Designing a minibinder against a DUF1801 domain-containing protein

The target, a DUF1801 domain-containing protein from Acidobacteriota: MRPTDWTLRPLDDELGEALRAELLAWPGVKSRPMMGCLAFFRKKNFLGAYVNRNLPKEKPEWLNRPDEPTFVWVRLRPDDAARAMHVPWLRKCRLAFAGWVEIPLDSRKMLEEAVRWFGRAYERAAPPARKRAPKRSRKRLCKRPRKRARKKF

The starting design, a 64-residue helical minibinder: SKEAAKEFLKENIDLEKAAGMSSEEVSKKAEKAIEKHGLSEASAFDVIYILHELLYKIRKRRQQ

Modelled complex:
């Protein structure tokens, strides 16, 4: 899997590049080319994928339909996925994987909506909470200080 | 990887039988196998994707 194959080849979908740039700025997010898609992960948890119609020609014809816009898949919690199905321009993922939705990426407005849904996927994919038990203490903490104090503090 | 996904599918899904099922039925069957074996989410993506690709090829050959 070679990320450079995707970053070196021009995409003729500026919205896809903008989506990629936005998501890669989020903490812990990375991407990988996978099966003719660009997949996004938060650590080991799948967020979704960008399905660009100009990806390599080995992408299978059942996935690459020339009359469809570029789209994304986003993996959502069940309650978010159910809510998404009430939005007329969102659809169930054609791979029928549970909780995934398809979002067309055909306008700046749809890019902004896709980013919002990816935010929900990002929250779903939060790593499991670990007890970082502060030994011995609770942190005293807290009053305001936060800020300035730490440095010279 | 493609090869690991193909091997997983051969061991867990009867692809010839699955080619006659709907995509939803097939994906649910694959999801159960993925969960049973504790596959990572990246491996699960590979499995589901390769499953649909293999079924498409089988269905297309059956129509020739």
């Amino acid at each position: 899997m070679r990320p450079t194959d995707w970053t070196l080849r021009p995409l003729d979908d500026e919205l896809g590049e903008a989506l990629r740039a936005e998501l890669l700025a989020w903490p812990g997010v990375k991407s990988r080319p996978m099966m003719g898609c660009l997949a996004f992960f938060r650590k080991k948890n799948f967020l979704g994928a960008y399905v660009n119609r100009n990806l390599p020609k080995e992408k299978p014809e059942w996935l690459n339909r020339p009359d469809e816009p570029t789209f994304v898949w986003v993996r959502l919690r069940p309650d978010d996925a159910a809510r998404a199905m009430h939005v007329p321009w969102l659809r169930k993922c054609r791979l029928a994987f549970a909780g995934w939705v398809e979002i067309p990426l055909d306008s700046r407005k749809m890019l902004e909506e896709a980013v919002r849904w990816f935010g929900r996927a990002y929250e779903r994919a939060a790593p499991p909470a670990r007890k970082r038990a502060p030994k011995r203490s609770r942190k005293r903490l807290c009053k305001r200080p936060r800020k300035r104090a730490r440095k010279k503090f | 990887s493609k090869e690991a996904a193909k091997e997983f599918l051969k061991e867990n899904i009867d692809l010839e039988k699955a080619a006659g099922m709907s995509s939803e039925e097939v994906s649910k069957k694959a999801e159960k196998a993925i969960e049973k074996h504790g596959l990572s989410e990246a491996s699960a993506f590979d499995v589901i994707y390769i499953l649909h690709e293999l079924l498409y090829k089988i269905r297309k050959r059956r129509q020739q």

The site on the target combined strand residues, including Met34, Phe41, Phe46, Trp73, Arg75 and Trp100, with loops bearing Met35, Pro60 and Leu95 to Phe97, and a helix bearing Glu61 and Trp62. The binder approached it mainly with its third and fourth helices. All structures and effects on binding were computed, not measured. Each step mutated the binder and was compared with the reference, the best design up to that point.

In silico, the first step, Glu24→Asp, Glu31→Asn and Ile50→Pro, sharply lowered affinity. Glu31 had rested against the target's Phe97 and hydrogen-bonded to its Ala98 backbone, Ile50 had touched its Met35, and Glu24 had been peripheral. The variant could not be placed reliably. Proline in the middle of helix 4 was a plausible cause, though it was not tested alone.

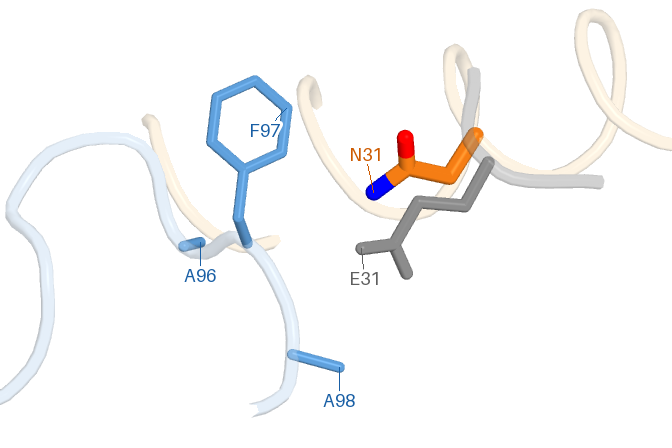
Glu31→Asn beside target Ala96, Phe97 and Ala98, with the old side chain gray, the new one orange and target residues blue. The close-ups each come from a single predicted structure, whose polar contacts are dashed; a bond that most other predictions lack is treated as absent in the text.

Predicted binding after Ser27→Tyr, Glu31→Phe and Ile48→Leu was far worse than that of the reference. All three original residues had met the target's Leu95–Ala98 loop, Ser27 and Glu31 through hydrogen bonds to its backbone. No dependable complex emerged, perhaps because two aromatic rings crowded that loop.

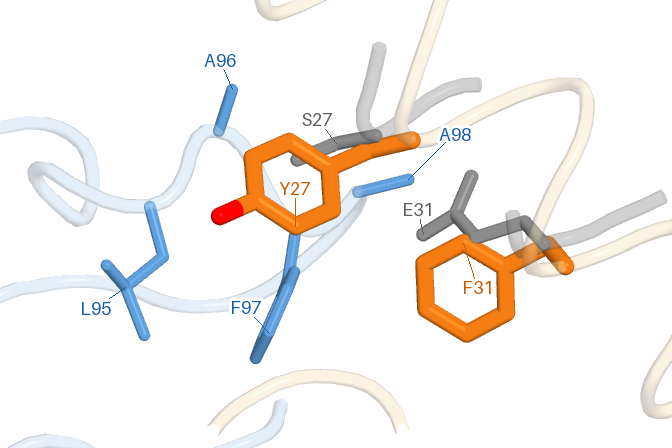
Ser27→Tyr and Glu31→Phe beside target Leu95 to Ala98.

The computed outcome of Tyr49→Ile was an improvement. On helix 4, the tyrosine had touched the target's Met35, Pro60 and Leu63 and hydrogen-bonded to the Met35 backbone. Isoleucine gave up that bond but kept Met35 and reached Trp73, while the binder's Ser27 and Ala30 gained contact with the target's Phe97. A compact hydrophobic side chain apparently let the binder seat better. This became the reference.

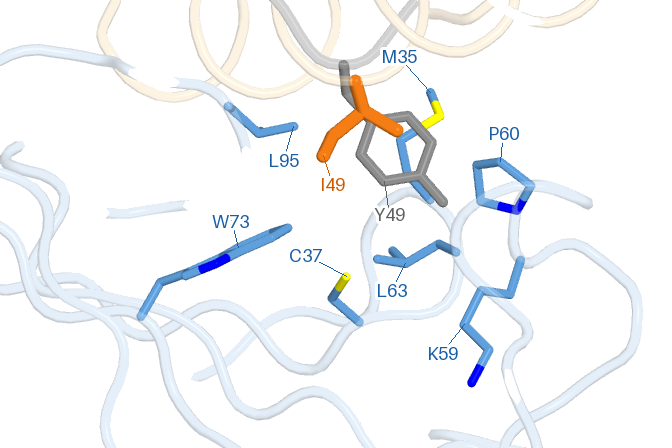
Tyr49→Ile among target Met35, Pro60, Leu63 and Trp73.

In silico, Ser23→Asn with Ile49→Val left affinity about the same, so the reference stayed. Position 23 only grazed the target's loop near Ala96 in either form. Valine, one carbon shorter than isoleucine, kept the target's Met35 but lost Trp73, suggesting that this contact was dispensable.

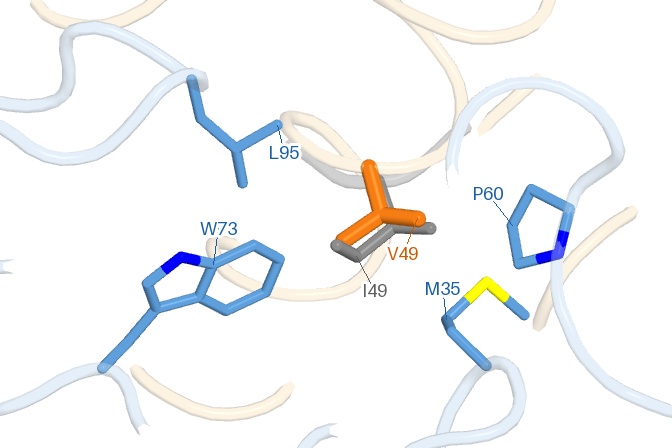
Ile49→Val near target Met35 and Trp73.

Binding after Glu41→Arg was predicted to be much weaker. On helix 4, the glutamate had formed a salt bridge with the target's Arg75, hydrogen-bonded to its Phe46 backbone and touched its Asn45. Arginine lost all of this and merely brushed the target's Lys44. This basic patch most likely needed an opposite charge.

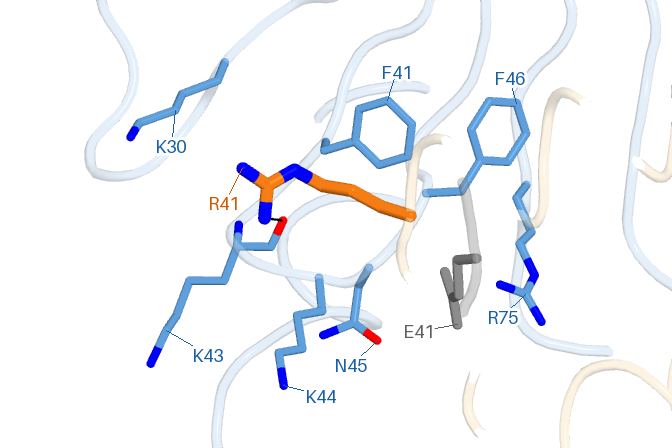
Glu41→Arg near target Lys44, Asn45, Phe46 and Arg75.

The modelled outcome of Glu24→Asp, Phe45→Lys and Ile50→Leu was a large loss, with no trustworthy placement. In the reference, Glu24 had paired with the target's Lys92 and Ile50 had touched its Met35. Phe45 had filled a pocket lined by the target's Met34, Cys37, Phe46, Ala49, Trp73 and Trp100. Burying a charge there would be costly, making lysine the leading suspect.

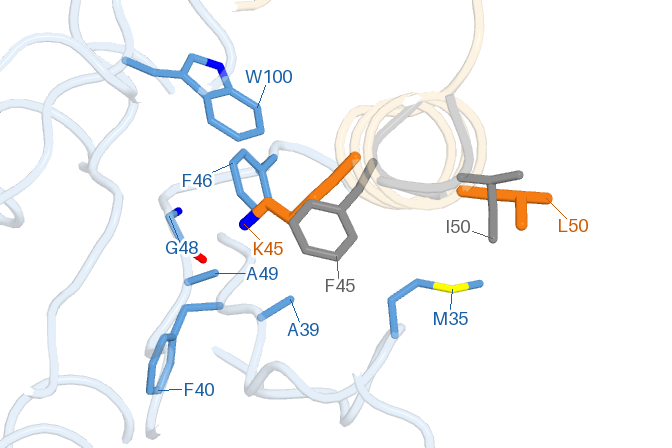
Phe45→Lys and Ile50→Leu, laid onto the earlier design's pose, near target Met35, Phe46 and Trp100.

In silico, Glu53→Lys made no appreciable difference to affinity and was not kept. This helix 4 position stayed against the target's Trp62 but left its Pro60, and the binder's Lys60 lost a salt bridge to the target's Glu61. Charge seemed to matter little here.

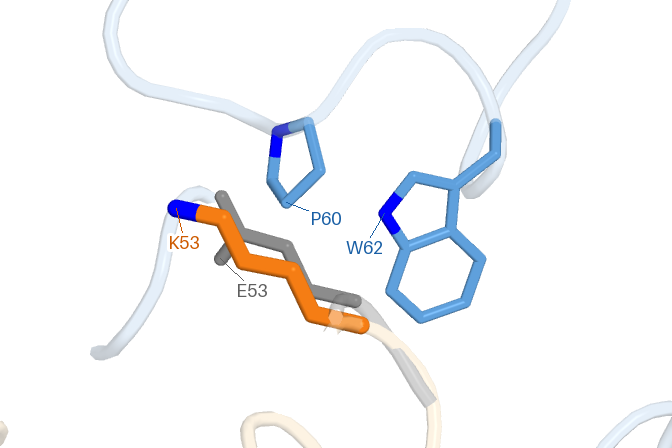
Glu53→Lys beside target Pro60 and Trp62.

Predicted binding after Glu24→Tyr, Glu31→Val and Glu41→Lys fell far below that of the reference, and the binder's position was uncertain. The mutations removed the acids that had paired with the target's Lys92 and Arg75, along with the side chain lying against its Phe97. A positive charge at position 41 could have sufficed, given the arginine result.

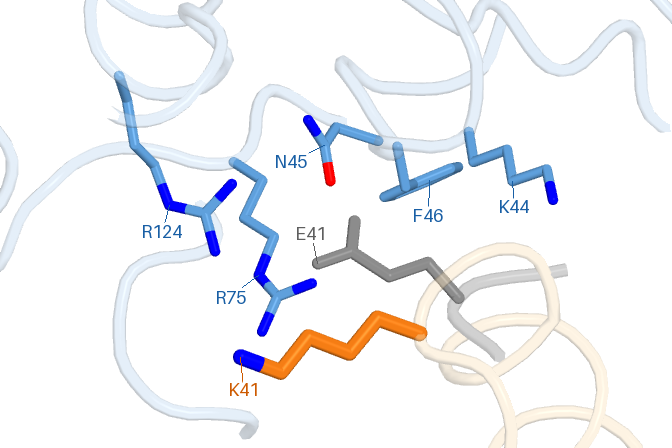
Glu41→Lys, laid onto the earlier design's pose, near target Lys44, Phe46 and Arg75.

The outcome of Glu31→Ala, Phe45→Arg and Ile48→Val was a large predicted loss. Glu31 and Ile48 had flanked the target's Phe97, with Ile48 also touching its Trp100, and both were shortened. No reliable complex was obtained. Replacing the pocket-filling ring of Phe45 with a charge was again the likeliest, though unproven, cause.

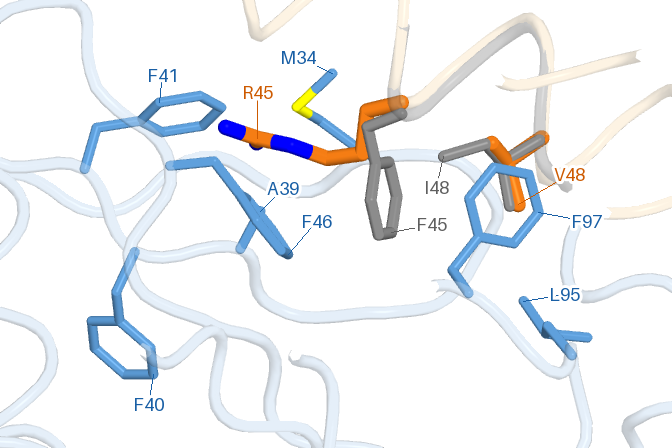
Phe45→Arg and Ile48→Val, laid onto the earlier design's pose, near target Met34, Phe46 and Phe97.

In silico, Asp46→Asn with Ile49→Val barely altered affinity, and neither was retained. Both positions still touched the target's Met35, and valine again fell short of its Trp73. The charge of Asp46 appeared unnecessary beside a methionine.

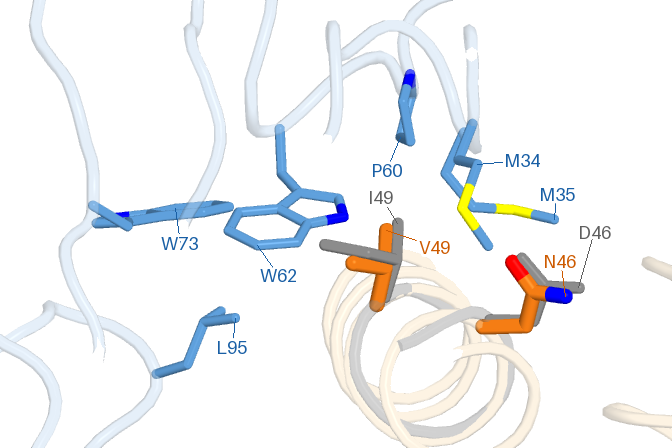
Asp46→Asn and Ile49→Val near target Met34, Met35 and Trp73.

Binding after Ser23→Pro and Glu41→Asp was predicted to be better than that of the reference. Proline remained at the fringe of the target's Leu95 and Ala96. Aspartate preserved the salt bridge to the target's Arg75 and the hydrogen bond to its Phe46 backbone, and added contact with its Phe41. The shorter acid may have fitted more snugly, or proline may have steadied the start of helix 3. Both were carried forward.

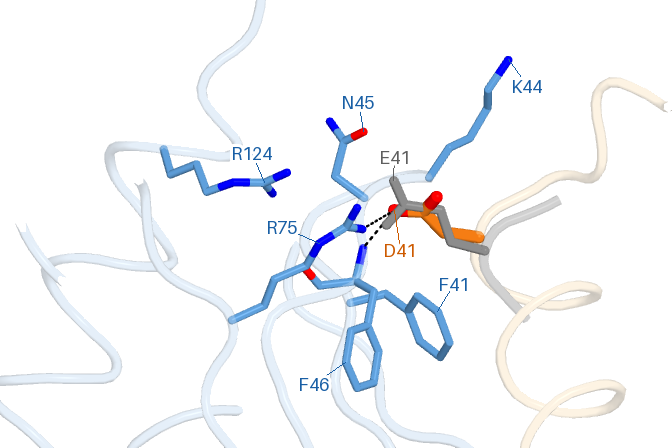
Glu41→Asp among target Phe41, Asn45, Phe46 and Arg75.

The computed outcome of Glu24→Phe with Phe45→Val was a large loss. The new ring at position 24 scarcely reached the target's Ala96, which the glutamate had touched. Valine held on to the target's Met34 and Phe46 but lost Cys37, Ala39, Ala49 and Trp100. The pocket therefore seemed to need bulk as well as hydrophobicity.

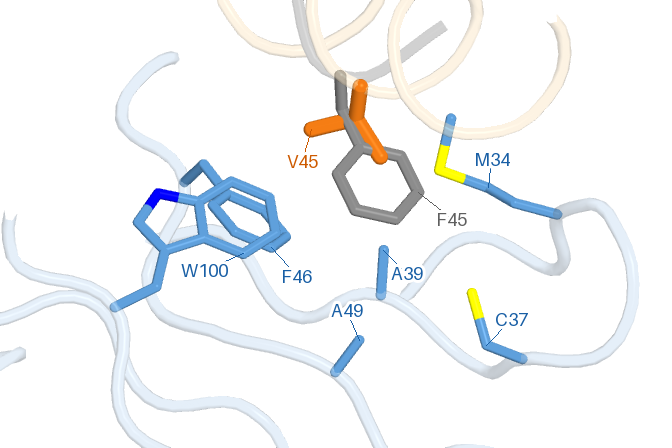
Phe45→Val among target Met34, Cys37, Phe46 and Trp100.

In silico, Glu24→Asp with Ile49→Tyr lowered affinity. Aspartate traded contact with the target's Ala96 for a salt bridge to its Lys92. Tyrosine reached the target's Pro60 and Leu63 but lost Trp73, and the binder's Phe45 lost the target's Ala49. Together with the earlier Tyr49→Ile result, this suggested that a large ring here hindered close seating.

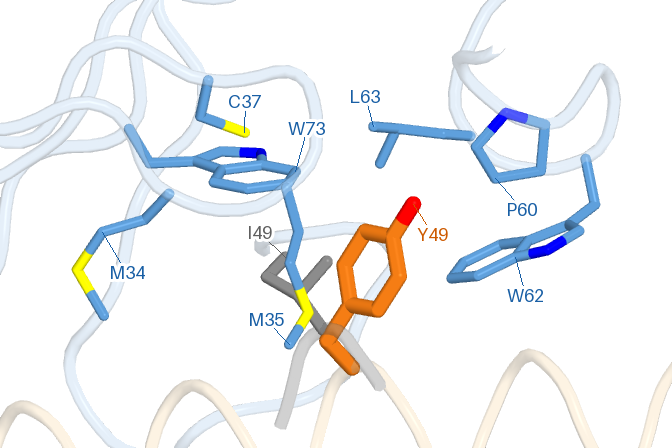
Ile49→Tyr among target Met35, Pro60, Leu63 and Trp73.

Modelled binding after Ile48→Leu was on par with that of the reference, which stayed. Leucine touched the target's Phe97 and Trp100 just as isoleucine had, although the binder's Ala30 and Glu31 lost Phe97. Either isomer seemed to suit this aromatic surface.

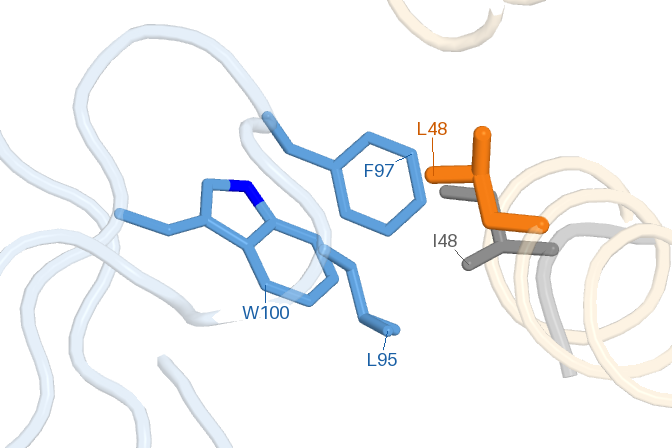
Ile48→Leu beside target Leu95, Phe97 and Trp100.

The predicted outcome of Glu24→Tyr with Asp41→Asn was a large loss. Tyrosine made only glancing contact with the target's Ala96. Asparagine lost the salt bridge to the target's Arg75, and its hydrogen bond moved from the backbone of Phe46 to that of Lys44. Since asparagine resembles aspartate in shape, the missing charge was the likely cause, though tyrosine may have contributed.

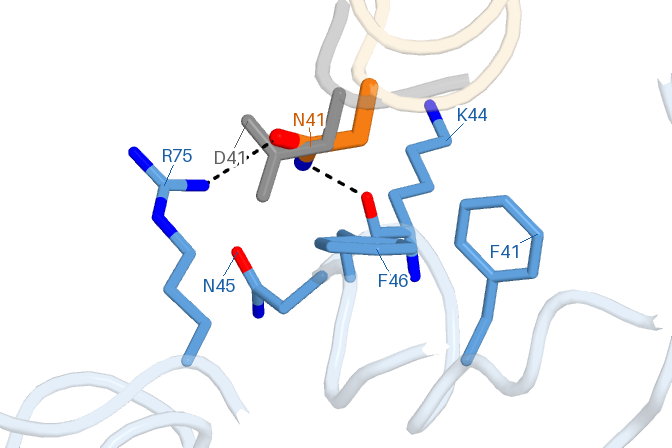
Asp41→Asn near target Lys44, Phe46 and Arg75.

In silico, Ser27→Asn, Ile48→Leu and Glu53→Gln together raised affinity. Serine had hydrogen-bonded to the target's Ala96 backbone, and asparagine bonded to that of Leu95 as well. Leucine kept the target's Phe97 but lost Trp100, while glutamine exchanged contacts with its Met35 and Trp62 for Pro60. The binder's Glu31 left the interface. Leucine alone had been neutral, so the amide at position 27 was a reasonable, unconfirmed explanation. This variant became the reference.

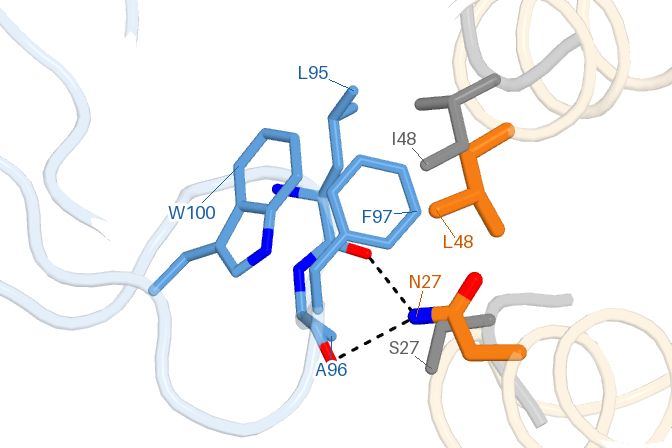
Ser27→Asn and Ile48→Leu beside target Leu95, Ala96, Phe97 and Trp100.

Predicted binding after Asp46→Glu and Leu48→Val was worse than that of the reference. Glutamate reached the target's Met34 as well as Met35, and valine touched its Leu95 as well as Phe97. The binder's His52 lost the target's Phe97 and its Glu24 lost Ala96, but the contacts did not clearly explain the decline.

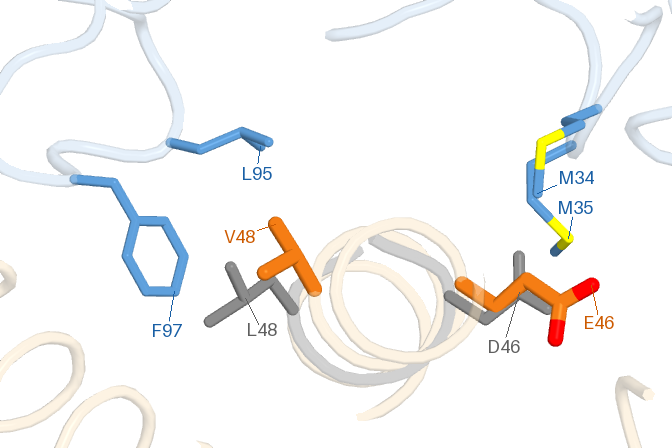
Asp46→Glu and Leu48→Val near target Met34, Met35, Leu95 and Phe97.

The best design overall carried Ser23→Pro, Ser27→Asn, Glu41→Asp, Ile48→Leu, Tyr49→Ile and Glu53→Gln. It was predicted to bind far better than the start, with a confidently modelled interface.

Its sequence: SKEAAKEFLKENIDLEKAAGMSPEEVNKKAEKAIEKHGLSDASAFDVLIILHQLLYKIRKRRQQ

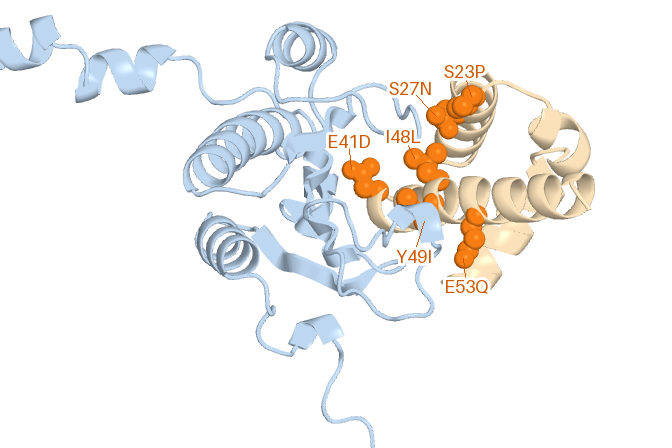
The whole final complex, with the target pale blue, the binder pale orange and side chains that differ from the start as orange spheres.

The predictions favored a binder anchored by helix 4, with an acid at position 41 facing the target's Arg75 and a large hydrophobic ring at 45 filling the pocket around its Met34, Phe46 and Trp100. They favored isoleucine or valine at 49 against the target's Met35, and leucine or isoleucine at 48 against its Phe97. On helix 3, a small polar residue at 27, asparagine in the best design, suited the target's Leu95–Ala96 backbone. Position 53 was permissive, and the binder's Tyr56 and Lys60, never mutated, engaged the target's Glu61.

The clearest things to avoid were a positive charge at 41 and tyrosine at 49. Variants with a neutral residue at 41, a charged or small one at 45, proline at 50 or aromatics on the contact face of helix 3 also fared poorly in the predictions, though always alongside other mutations.